# Fitting an antibody Fv to a helix-and-strand surface of YbeY

A protein surface that mixes aliphatic side chains with polar groups poses a double problem: a binder has to cover the greasy parts closely while replacing the hydrogen bonds that any buried polar atoms give up with water. Here that surface is built from helices, strands and loops of endoribonuclease YbeY from Pseudomonadota, and the binder is an antibody Fv. All structures and binding effects below are computed predictions, not laboratory measurements.

Target sequence: MRVVLRFVEEAESRALNRRHRRKDHPTNVLSFVYDDEHSARGGDIVLCASVLRREAVQQGKPLAAHCAHLVVHGMLHLQGYSHEKAAEAARMEAQEIAILAGLGFGNPYAALPAPAANPPRRARR

Starting Fv: VH: QVQLVQSGAEVKKPGSSVKVSCRASGGSFSNSLISWVRQAPGQGLEWMGGILVILEMAHYAQKFQGRVTITADASTSTAYMELSSLRSEDTAVYYCARQTIPGPRSPEPVISGFEYWGQGTLVTVSS VL: AIRMTQSPSSVSASVGDRVTITCRASQSISSFLAWYQQKPGKAPKLLIYSASSLQSGVPSRFSGSGSGTDFTLTISSLQPEDFATYYCQQLYSSPFTFGPGTKVDIK

Predicted starting complex, target first:
Amino acid sequence: MRVVLRFVEEAESRALNRRHRRKDHPTNVLSFVYDDEHSARGGDIVLCASVLRREAVQQGKPLAAHCAHLVVHGMLHLQGYSHEKAAEAARMEAQEIAILAGLGFGNPYAALPAPAANPPRRARR
Amino acid sequence: QVQLVQSGAEVKKPGSSVKVSCRASGGSFSNSLISWVRQAPGQGLEWMGGILVILEMAHYAQKFQGRVTITADASTSTAYMELSSLRSEDTAVYYCARQTIPGPRSPEPVISGFEYWGQGTLVTVSS
Amino acid sequence: AIRMTQSPSSVSASVGDRVTITCRASQSISSFLAWYQQKPGKAPKLLIYSASSLQSGVPSRFSGSGSGTDFTLTISSLQPEDFATYYCQQLYSSPFTFGPGTKVDIK
């Protein structure tokens, strides 16, 4: 599997989110699975730099920790994880926590001093 | 089946570097957390660091920060650990070990344990 | 870093004995603990993951229990192939530290 990380600004994030999720606003992360014959085994993770910076400030966490969380989150979506149901969401969050621990980051769901440490938003198939 | 095959034993002089390879076969290499663990003669196991292969993101134990570099090459399914400024205290068997990121239907999110281990690589540091 | 201790450091036992090894973490690690068996000249072998889950292919005489800071590996009836060194490891927070080991020898 091949994963490409792309950091974009609000205009491109908004355009991608509108085109693929029919939402007319920028979002923190979008994941795109490649479906053609060459790249069927990979995908893109598209992160909006300005949204990530604002969210990190709002949540009182380092930008690096927030970025790592969203990258891992996007990677798990490319692996077929989903969080549409509560049980699926809990399972995906447990994976994120375990992987982030191996990378030296704390639990992204444990420190909620701000009102919303929301899961990242993303494009899904 | 998953196998991890490491490069052969090495004898090194103090102040030099060593680079140990760990070739994975079976299973998805890119969907792995690969760790490096060493064991000095007659001593216990010591975690040195690890890499999330798909993102090439490495993290190191503070004791080795600045001397160890862990990398991966997805095209050859091979992880590497390089340890620099070698001292006699670095004489040890060096193991690679793997955790697989399970799929969404697995009962466990990440296996809390190193399921697969390489055979070990003896590195001897002597004058 | 989270420090791991093990008790006893060694034990002499006979075939058929019940052997209990304890592992203690310097802070809570929830259930993120693994147990390994290692024989001389060999790589460690995973026995127990997530504190109490038996790894595939490991005999049922091995069991793990505990959560938080105190954990136990039990061998209900020691067999000749069980003479080895046993390590715990926490996987709660990197660095993923190991205990110092417990050697199980023939009496």
């Amino acid at each position: 599997m091949r994963v490409v990380l792309r950091f974009v600004e609000e205009a491109e994030s908004r355009a991608l989110n509108r085109r693929h999720r029919r939402k007319d606003h920028p979002t923190n992360v979008l994941s795109f699975v490649y479906d053609d014959e060459h790249s069927a085994r990979g995908g893109d993770i598209v992160l909006c730099a300005s949204v990530l910076r604002r969210e990190a400030v709002q949540q009182g966490k380092p930008l690096a920790a927030h970025c790592a969380h969203l990258v891992v989150h996007g990677m798990l979506h490319l692996q077929g994880y989903s969080h549409e149901k509560a049980a699926e969401a809990a399972r995906m969050e447990a994976q994120e926590i375990a992987i982030l621990a191996g990378l030296g980051f704390g639990n992204p769901y444990a420190a909620l001093p701000a009102p919303a440490a929301n899961p990242p938003r993303r494009a899904r198939r | 089946q998953v196998q991890l095959v490491q490069s052969g034993a090495e004898v090194k002089k103090p102040g030099s570097s060593v680079k140990v390879s760990c070739r994975a076969s079976g299973g998805s290499f890119s969907n792995s957390l690969i760790s490096w663990v060493r064991q000095a003669p007659g001593q216990g196991l010591e975690w040195m660091g690890g890499i999330l292969v798909i993102l090439e993101m490495a993290h190191y134990a503070q004791k080795f920060q600045g001397r160890v570099t862990i990398t991966a090459d997805a095209s050859t399914s091979t992880a590497y650990m390089e340890l620099s400024s070698l001292r006699s205290e670095d004489t040890a068997v060096y193991y690679c070990a793997r955790q697989t990121i399970p799929g969404p239907r697995s009962p466990e999110p990440v296996i809390s344990g190193f399921e697969y281990w390489g055979q070990g690589t003896l590195v001897t540091v002597s004058s | 870093a989270i420090r791991m201790t093990q008790s006893p450091s060694s034990v002499s036992a006979s075939v058929g004995d019940r052997v209990t090894i304890t592992c203690r973490a310097s802070q809570s690690i929830s259930s993120f603990l693994a147990w390994y068996q290692q024989k001389p000249g060999k790589a460690p072998k995973l026995l127990i993951y997530s504190a109490s889950s038996l790894q595939s292919g490991v005999p049922s005489r091995f069991s793990g229990s505990g959560s938080g800071t105190d954990f136990t590996l039990t061998i209900s009836s020691l067999q000749p192939e069980d003479f080895a060194t046993y390590y715990c490891q926490q996987l709660y927070s990197s660095p993923f530290t190991f205990g110092p080991g417990t050697k199980v020898d023939i009496k």

H: and L: mark the binder's heavy and light chains, and unprefixed residues belong to the target. Numbering runs sequentially along each chain, without an antibody scheme.

At the start, CDR-H2 lies against Val3, Val71, Met75 and Leu103, CDR-H1 hydrogen-bonds to Met1 and Gln79, CDR-H3 reaches Tyr81, Arg91 and Gln95, and CDR-L3 meets Ala101 and Gly102. Each design is made from, and compared with, the best so far, called the incumbent.

## Design 1: H:Asn31Ile + H:Arg105Asp

H:Asn31 in CDR-H1 hydrogen-bonds to Gln79, while H:Arg105 in CDR-H3 has no lasting target contact. The pair is predicted to be beneficial and becomes the incumbent.

H:Ile31 rests against Val3, Met75 and Gln79, whereas H:Asp105 still has no steady partner. The pose shifts: H:Ser28 meets Met1, H:Ser30 bonds to the Val3 backbone and H:Ile54 reaches Leu5, while H:Met57 leaves Leu103 and H:Gly103 and H:Ser106 lose backbone bonds to Arg91. Covering nonpolar surface with isoleucine is a plausible source of the gain, but neither substitution is tested alone.

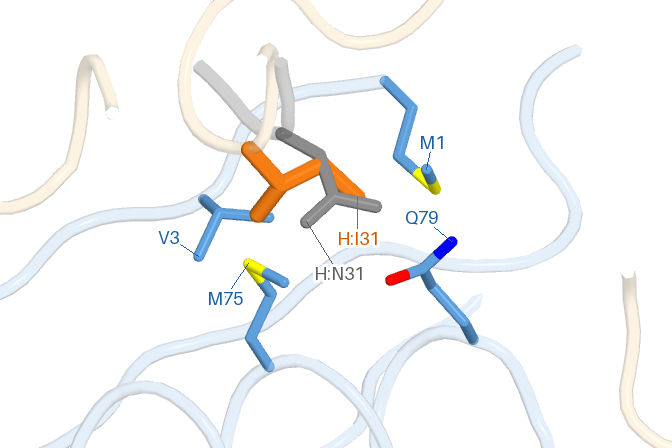
H:Asn31Ile near Met1, Val3, Met75 and Gln79, with the old binder laid onto the new pose (old side chain gray, new orange, target blue). Here and below, any dashes link polar atoms that lie close in one sampled model; the text follows the consensus of the predictions, so the two can differ.

## Design 2: H:Ile101Leu + H:Pro104Ala

In CDR-H3, H:Ile101 contacts Gln95 and Ile99, and H:Pro104 lies against Gly80 and Tyr81. Changing both is predicted to be deleterious, so the incumbent stays.

H:Leu101 keeps only Ile99. H:Ala104 retains the proline's partners and adds a backbone bond to Arg91, and L:Phe96 gains Ala101, but H:Ser30 loses its bond to Val3. Removing both a proline ring and a β-branch may loosen the loop.

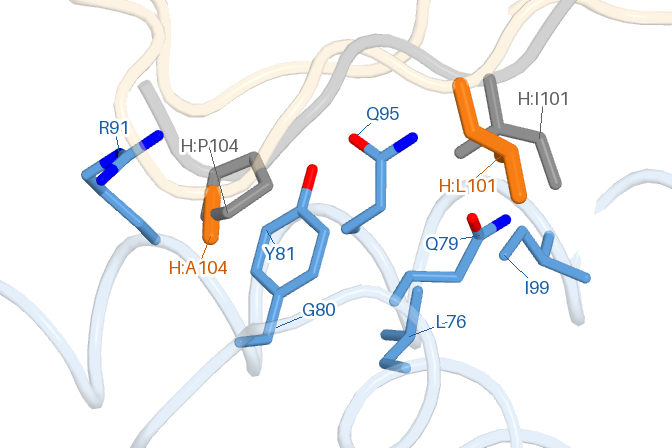
H:Ile101Leu + H:Pro104Ala beside Gly80, Tyr81, Arg91, Gln95 and Ile99.

## Design 3: H:Ile31Trp + H:Ile54Met

H:Ile31 covers Val3, Met75 and Gln79, and H:Ile54 in CDR-H2 touches Leu5. The prediction is strongly deleterious, and both substitutions are dropped.

The variant cannot be placed reliably, so its contacts are unknown. A bulky indole may not fit here, or flexible methionine may fill the isoleucine's space poorly.

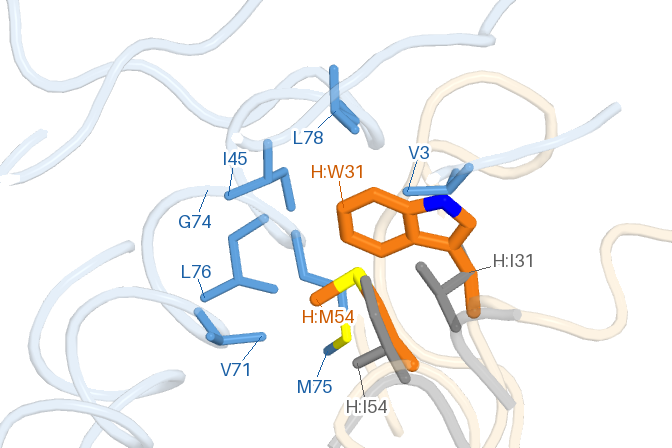
H:Ile31Trp + H:Ile54Met laid onto the earlier design's pose, near Val3, Ile45, Val71 and Met75.

## Design 4: H:Ser30Thr + H:Ile31Ala

H:Ser30 hydrogen-bonds to the Val3 backbone, next to H:Ile31 on Val3, Met75 and Gln79. This design is predicted to be deleterious and is set aside.

H:Thr30 preserves the bond, but H:Ala31 only grazes Met1, Val3 and Met75. The likelier cost is that a methyl group covers too little of the patch, though the threonine cannot be excluded.

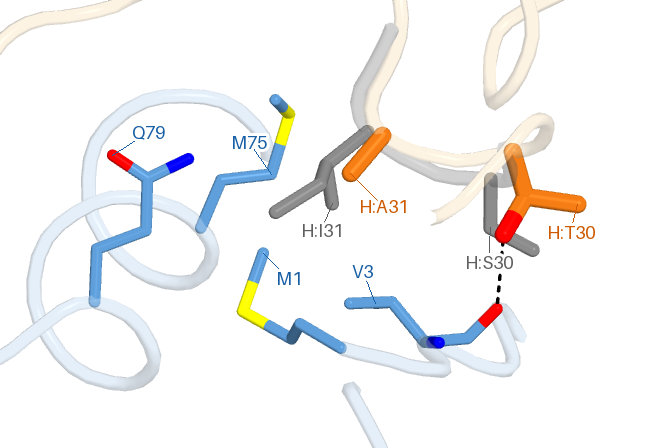
H:Ser30Thr + H:Ile31Ala with Met1, Val3, Met75 and Gln79.

## Design 5: H:Ser28Thr + L:Ser93Asn

H:Ser28 in CDR-H1 leans on Met1, and L:Ser93 in CDR-L3 has no steady partner. The predicted effect is neutral, leaving the incumbent in place.

H:Thr28 stays on Met1 and L:Asn93 brushes Ala101. The bond from H:Ser30 to Val3 and the contact of H:Ile111 with Ile99 both disappear, suggesting that neither is essential.

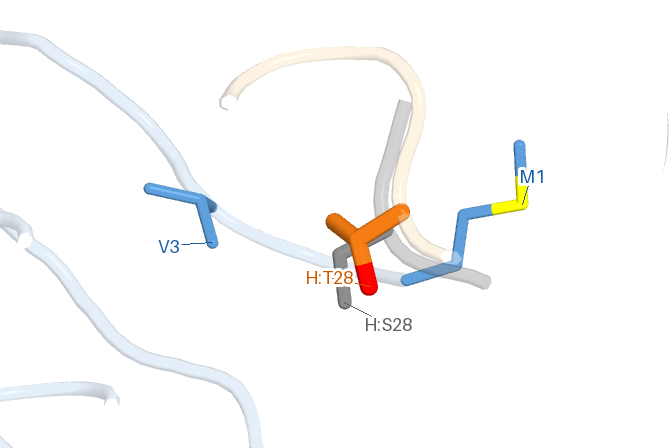
H:Ser28Thr beside Met1 and Val3.

## Design 6: H:Ser28Thr

H:Ser28, which contacts Met1, now changes alone. The substitution is predicted to be neutral and is not kept.

Threonine makes the same contact, so its extra methyl apparently finds little to bury at the target's N-terminus.

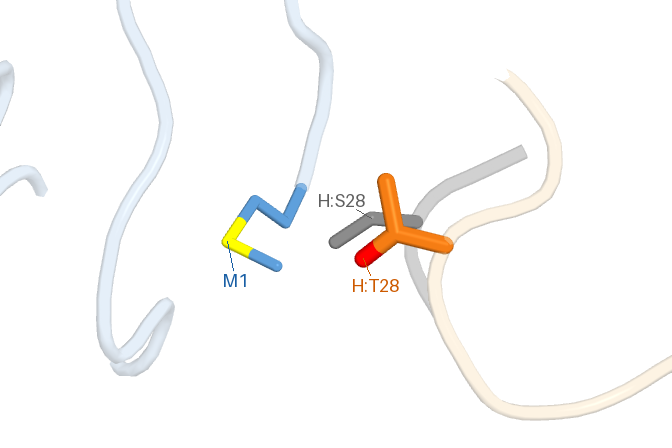
H:Ser28Thr next to Met1.

## Design 7: H:Leu52Ile + H:Ile54Val

Within CDR-H2, H:Leu52 sits against Met75 and Leu103, and H:Ile54 against Leu5. Together the substitutions are predicted to be strongly deleterious, and the incumbent stands.

No dependable pose emerges. Both changes look conservative, but one moves a branch toward the backbone and the other removes a carbon, so this surface probably selects for shape as well as hydrophobicity.

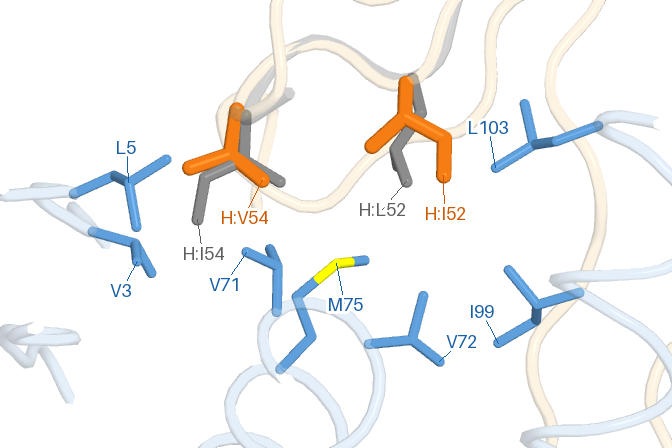
H:Leu52Ile + H:Ile54Val among Val3, Leu5, Val71, Met75 and Leu103.

## Design 8: H:Ser28Asn + H:Gly103Asp

H:Ser28 touches Met1, while H:Gly103 in CDR-H3 skims Tyr81. The pair comes out neutral in the prediction and is not adopted.

Both new residues keep those contacts, and H:Ile101 gains Tyr81. The carboxylate presumably stays solvated, costing little and adding little.

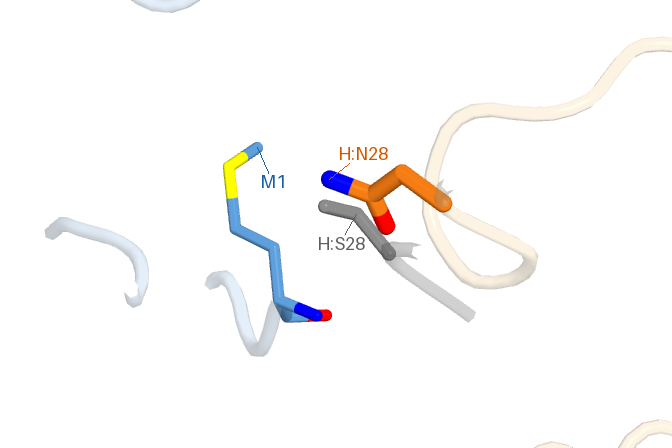
H:Ser28Asn next to Met1.

## Design 9: H:Ser28Glu + H:Val110Tyr

H:Ser28 rests on Met1, and H:Val110 in CDR-H3 makes a backbone hydrogen bond to Gln95. Replacing them is predicted to be neutral, so nothing carries forward.

H:Glu28 lightly touches Met1, Arg2 and Val3. H:Tyr110 contacts Ala94 in place of the Gln95 bond, and H:Ile111 loses Ile99. The gains and losses may simply cancel.

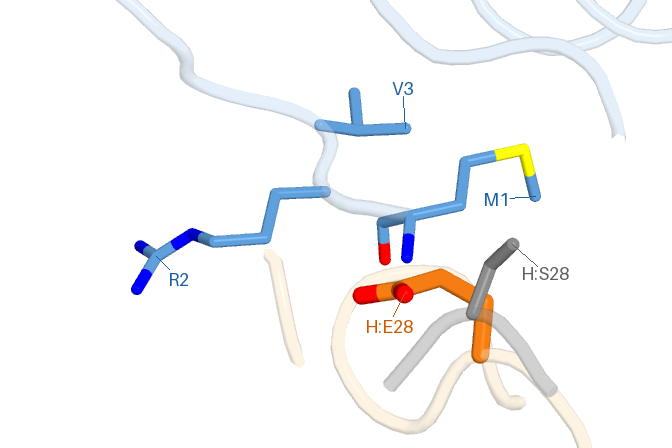
H:Ser28Glu with Met1, Arg2 and Val3.

## Design 10: H:Gly27Lys + H:Gly103Arg

H:Gly27 in CDR-H1 has only a glancing contact with Met1, as H:Gly103 does with Tyr81. The prediction is neutral, and the incumbent remains.

Both long side chains stay just as peripheral, while H:Val110 gains Ala94 and H:Ile111 loses Ile99. Since H:Gly103 tolerates replacement by either charge, electrostatics there probably matter little.

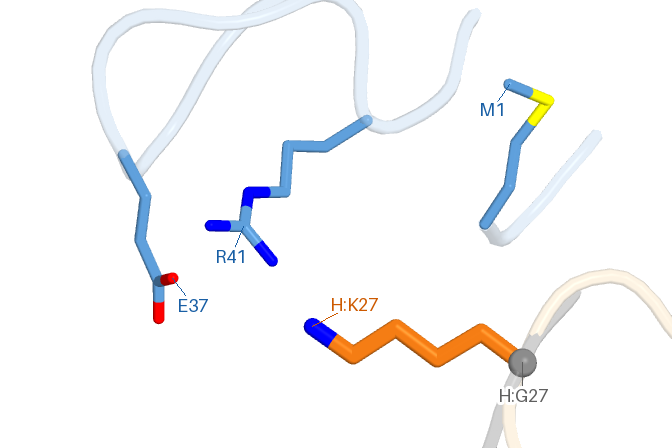
H:Gly27Lys with Met1, Glu37 and Arg41.

## Design 11: H:Ile54Phe + L:Phe32Tyr

H:Ile54 contacts Leu5, and L:Phe32 in CDR-L1 just reaches Ala98. This combination is predicted to be strongly deleterious and is discarded.

H:Phe54 actually spreads across Val3, Leu5, Ile45, Val71 and Met75, while L:Tyr32 has no stable contact. H:Val110 and L:Phe96 gain packing against Gln95 and Ala101 respectively, but H:Ser30 loses Val3, H:Pro109 loses Arg91 and H:Ile111 loses Ile99. The contacts do not readily explain so large a drop. The larger ring may fit only by straining the wider interface, though the light-chain change could contribute.

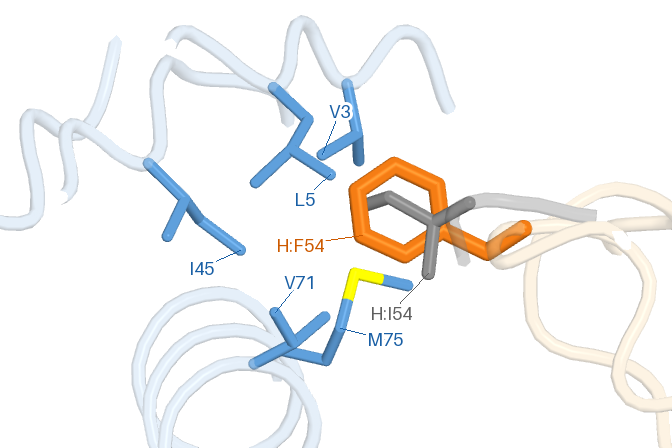
H:Ile54Phe among Val3, Leu5, Ile45, Val71 and Met75.

## Design 12: H:Leu52Val

H:Leu52 bridges Met75 and Leu103, on separate target helices. Valine here is predicted to be strongly deleterious, so leucine stays.

The complex can no longer be modelled with confidence, and this time a single substitution is responsible. Valine and the isoleucine of design 7 both branch at the β-carbon, suggesting that leucine's more distant branch suits either the gap or the loop's conformation.

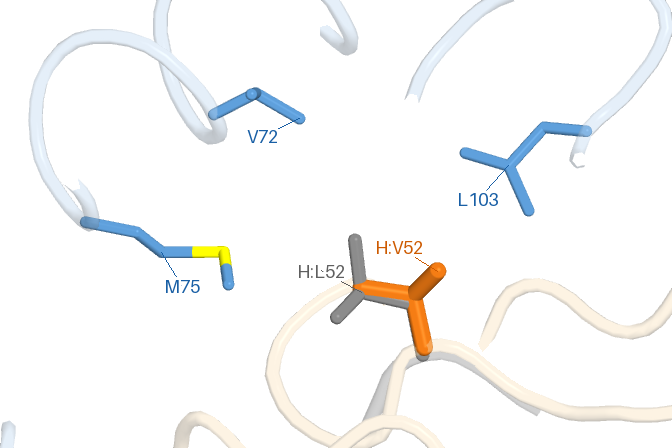
H:Leu52Val beside Val72, Met75 and Leu103.

## Design 13: H:Ser106Thr + H:Ile111Val

In CDR-H3, H:Ser106 has no persistent contact, and H:Ile111 lies on Ala98 and Ile99. The pair is predicted to be beneficial, and both substitutions join the incumbent.

H:Thr106 grazes Arg91, and H:Val111 keeps only Ala98, so the contacts offer no clear explanation. The smaller valine may let the loop settle against the helix, or threonine may restrict its motion.

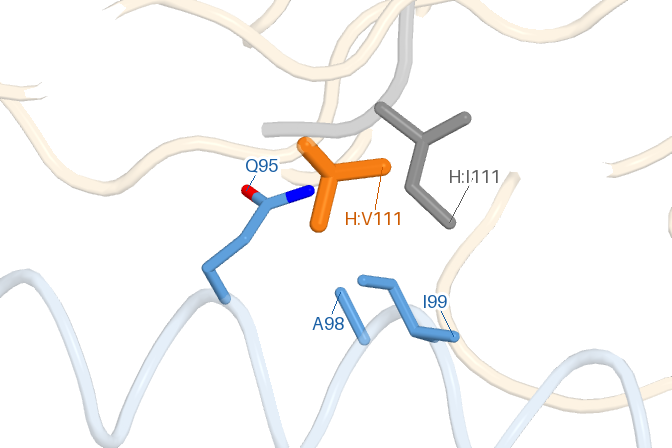
H:Ile111Val with Gln95, Ala98 and Ile99.

## Design 14: H:Val53Pro

H:Val53 lies between H:Leu52 and H:Ile54 without steadily touching the target. Proline is predicted to be beneficial here and is carried forward.

H:Pro53 has no steady contact either, but H:Ile54 gains Val71, H:Met57 regains Leu103 and H:Pro102 contacts Gln95, while H:Leu33 loses Ile99. The effect is probably indirect: proline restricts backbone rotation and may hold CDR-H2 in a shape that presents its hydrophobic residues well.

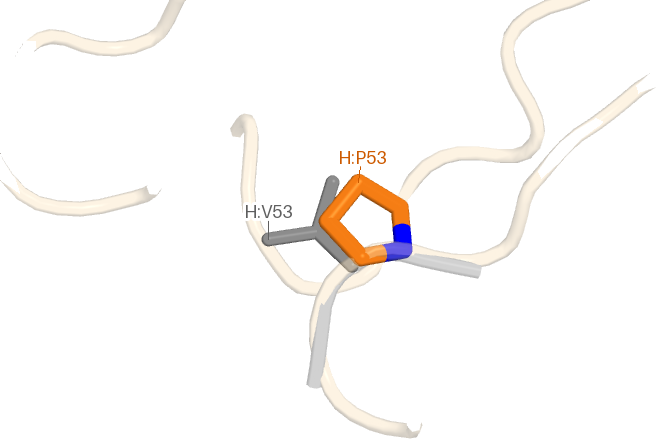
H:Val53Pro, with no target residue close enough to be drawn.

## Design 15: H:Ile54Met + L:Ser94Phe

H:Ile54 now contacts Val3, Leu5 and Val71, and L:Ser94 in CDR-L3 hydrogen-bonds to the Ala101 backbone. The predicted effect is strongly deleterious, and the incumbent is retained.

There is no trustworthy pose to inspect. Phenylalanine has no hydroxyl to offer Ala101, and methionine lacks isoleucine's compact branching. H:Ile54Met also appears in design 3, which makes it suspect, but it is never tested alone.

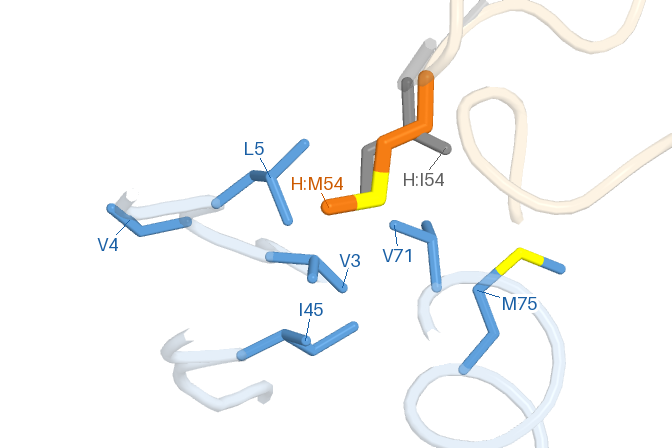
H:Ile54Met laid onto the earlier design's pose, near Val3, Leu5, Ile45, Val71 and Met75.

## Design 16: H:Leu55Met + H:Ile101Thr

H:Leu55 in CDR-H2 rests on Ala68 and Val71, while H:Ile101 now only skirts Leu76, Gln79, Tyr81, Gln95 and Ile99. The design is predicted to be neutral and is not taken up.

H:Met55 keeps the leucine's partners and adds Cys67, H:Thr101 keeps the light contacts except Ile99, and H:Ile54 loses Val71. Methionine seems an adequate hydrophobic stand-in on this helix face.

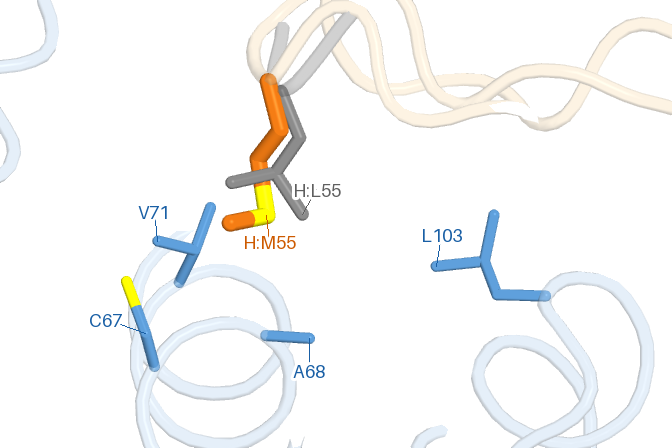
H:Leu55Met beside Cys67, Ala68, Val71 and Leu103.

## The resulting Fv

The overall best is design 14, carrying H:Asn31Ile + H:Val53Pro + H:Arg105Asp + H:Ser106Thr + H:Ile111Val. It is predicted to be far better than the starting Fv, although its interface is modelled with only moderate confidence.

Final sequence: VH: QVQLVQSGAEVKKPGSSVKVSCRASGGSFSISLISWVRQAPGQGLEWMGGILPILEMAHYAQKFQGRVTITADASTSTAYMELSSLRSEDTAVYYCARQTIPGPDTPEPVVSGFEYWGQGTLVTVSS VL: AIRMTQSPSSVSASVGDRVTITCRASQSISSFLAWYQQKPGKAPKLLIYSASSLQSGVPSRFSGSGSGTDFTLTISSLQPEDFATYYCQQLYSSPFTFGPGTKVDIK

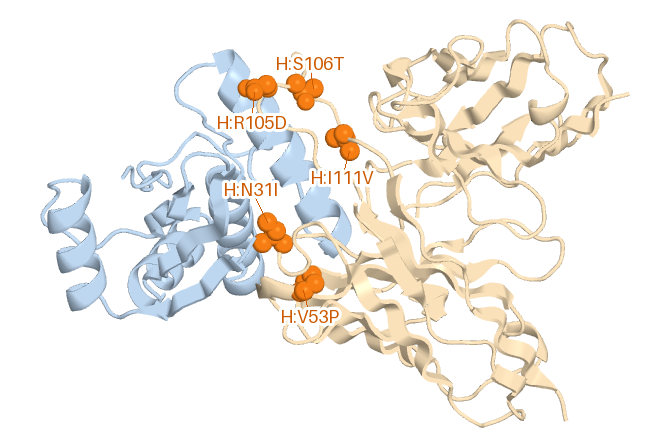
The whole final complex, with the target pale blue, the binder pale orange and the side chains that differ from the start as orange spheres.

## What this surface wants

The predictions favor medium-sized aliphatic side chains over the patch formed by Val3, Leu5, Val71, Met75 and Leu103. The clearest case is H:Leu52, where valine alone is very costly. H:Ile31 and H:Ile54 are also preferred to every alternative tried, though only in paired substitutions. H:Leu55, where methionine appears acceptable, and H:Met57 extend the cover to Ala68, and H:Pro53 probably steadies the loop.

Around that patch, the favored design relies on hydrogen bonds involving backbone atoms: H:Pro102 to Tyr81, H:Pro104 and H:Thr106 to Arg91, H:Val110 to Gln95, and L:Ser94 to Ala101. A compact H:Val111 covers Ala98, and the ring of L:Phe96 lies over Ala101 and Gly102.

The predictions argue against β-branching in place of H:Leu52, much larger or smaller residues in place of H:Ile31, and reshaping H:Ile54, even when contacts multiply. More tentatively, they favor keeping H:Pro104 and a small hydroxyl at L:Ser94. Adding polarity or charge at H:Gly27, H:Ser28 or H:Gly103 brings no predicted gain.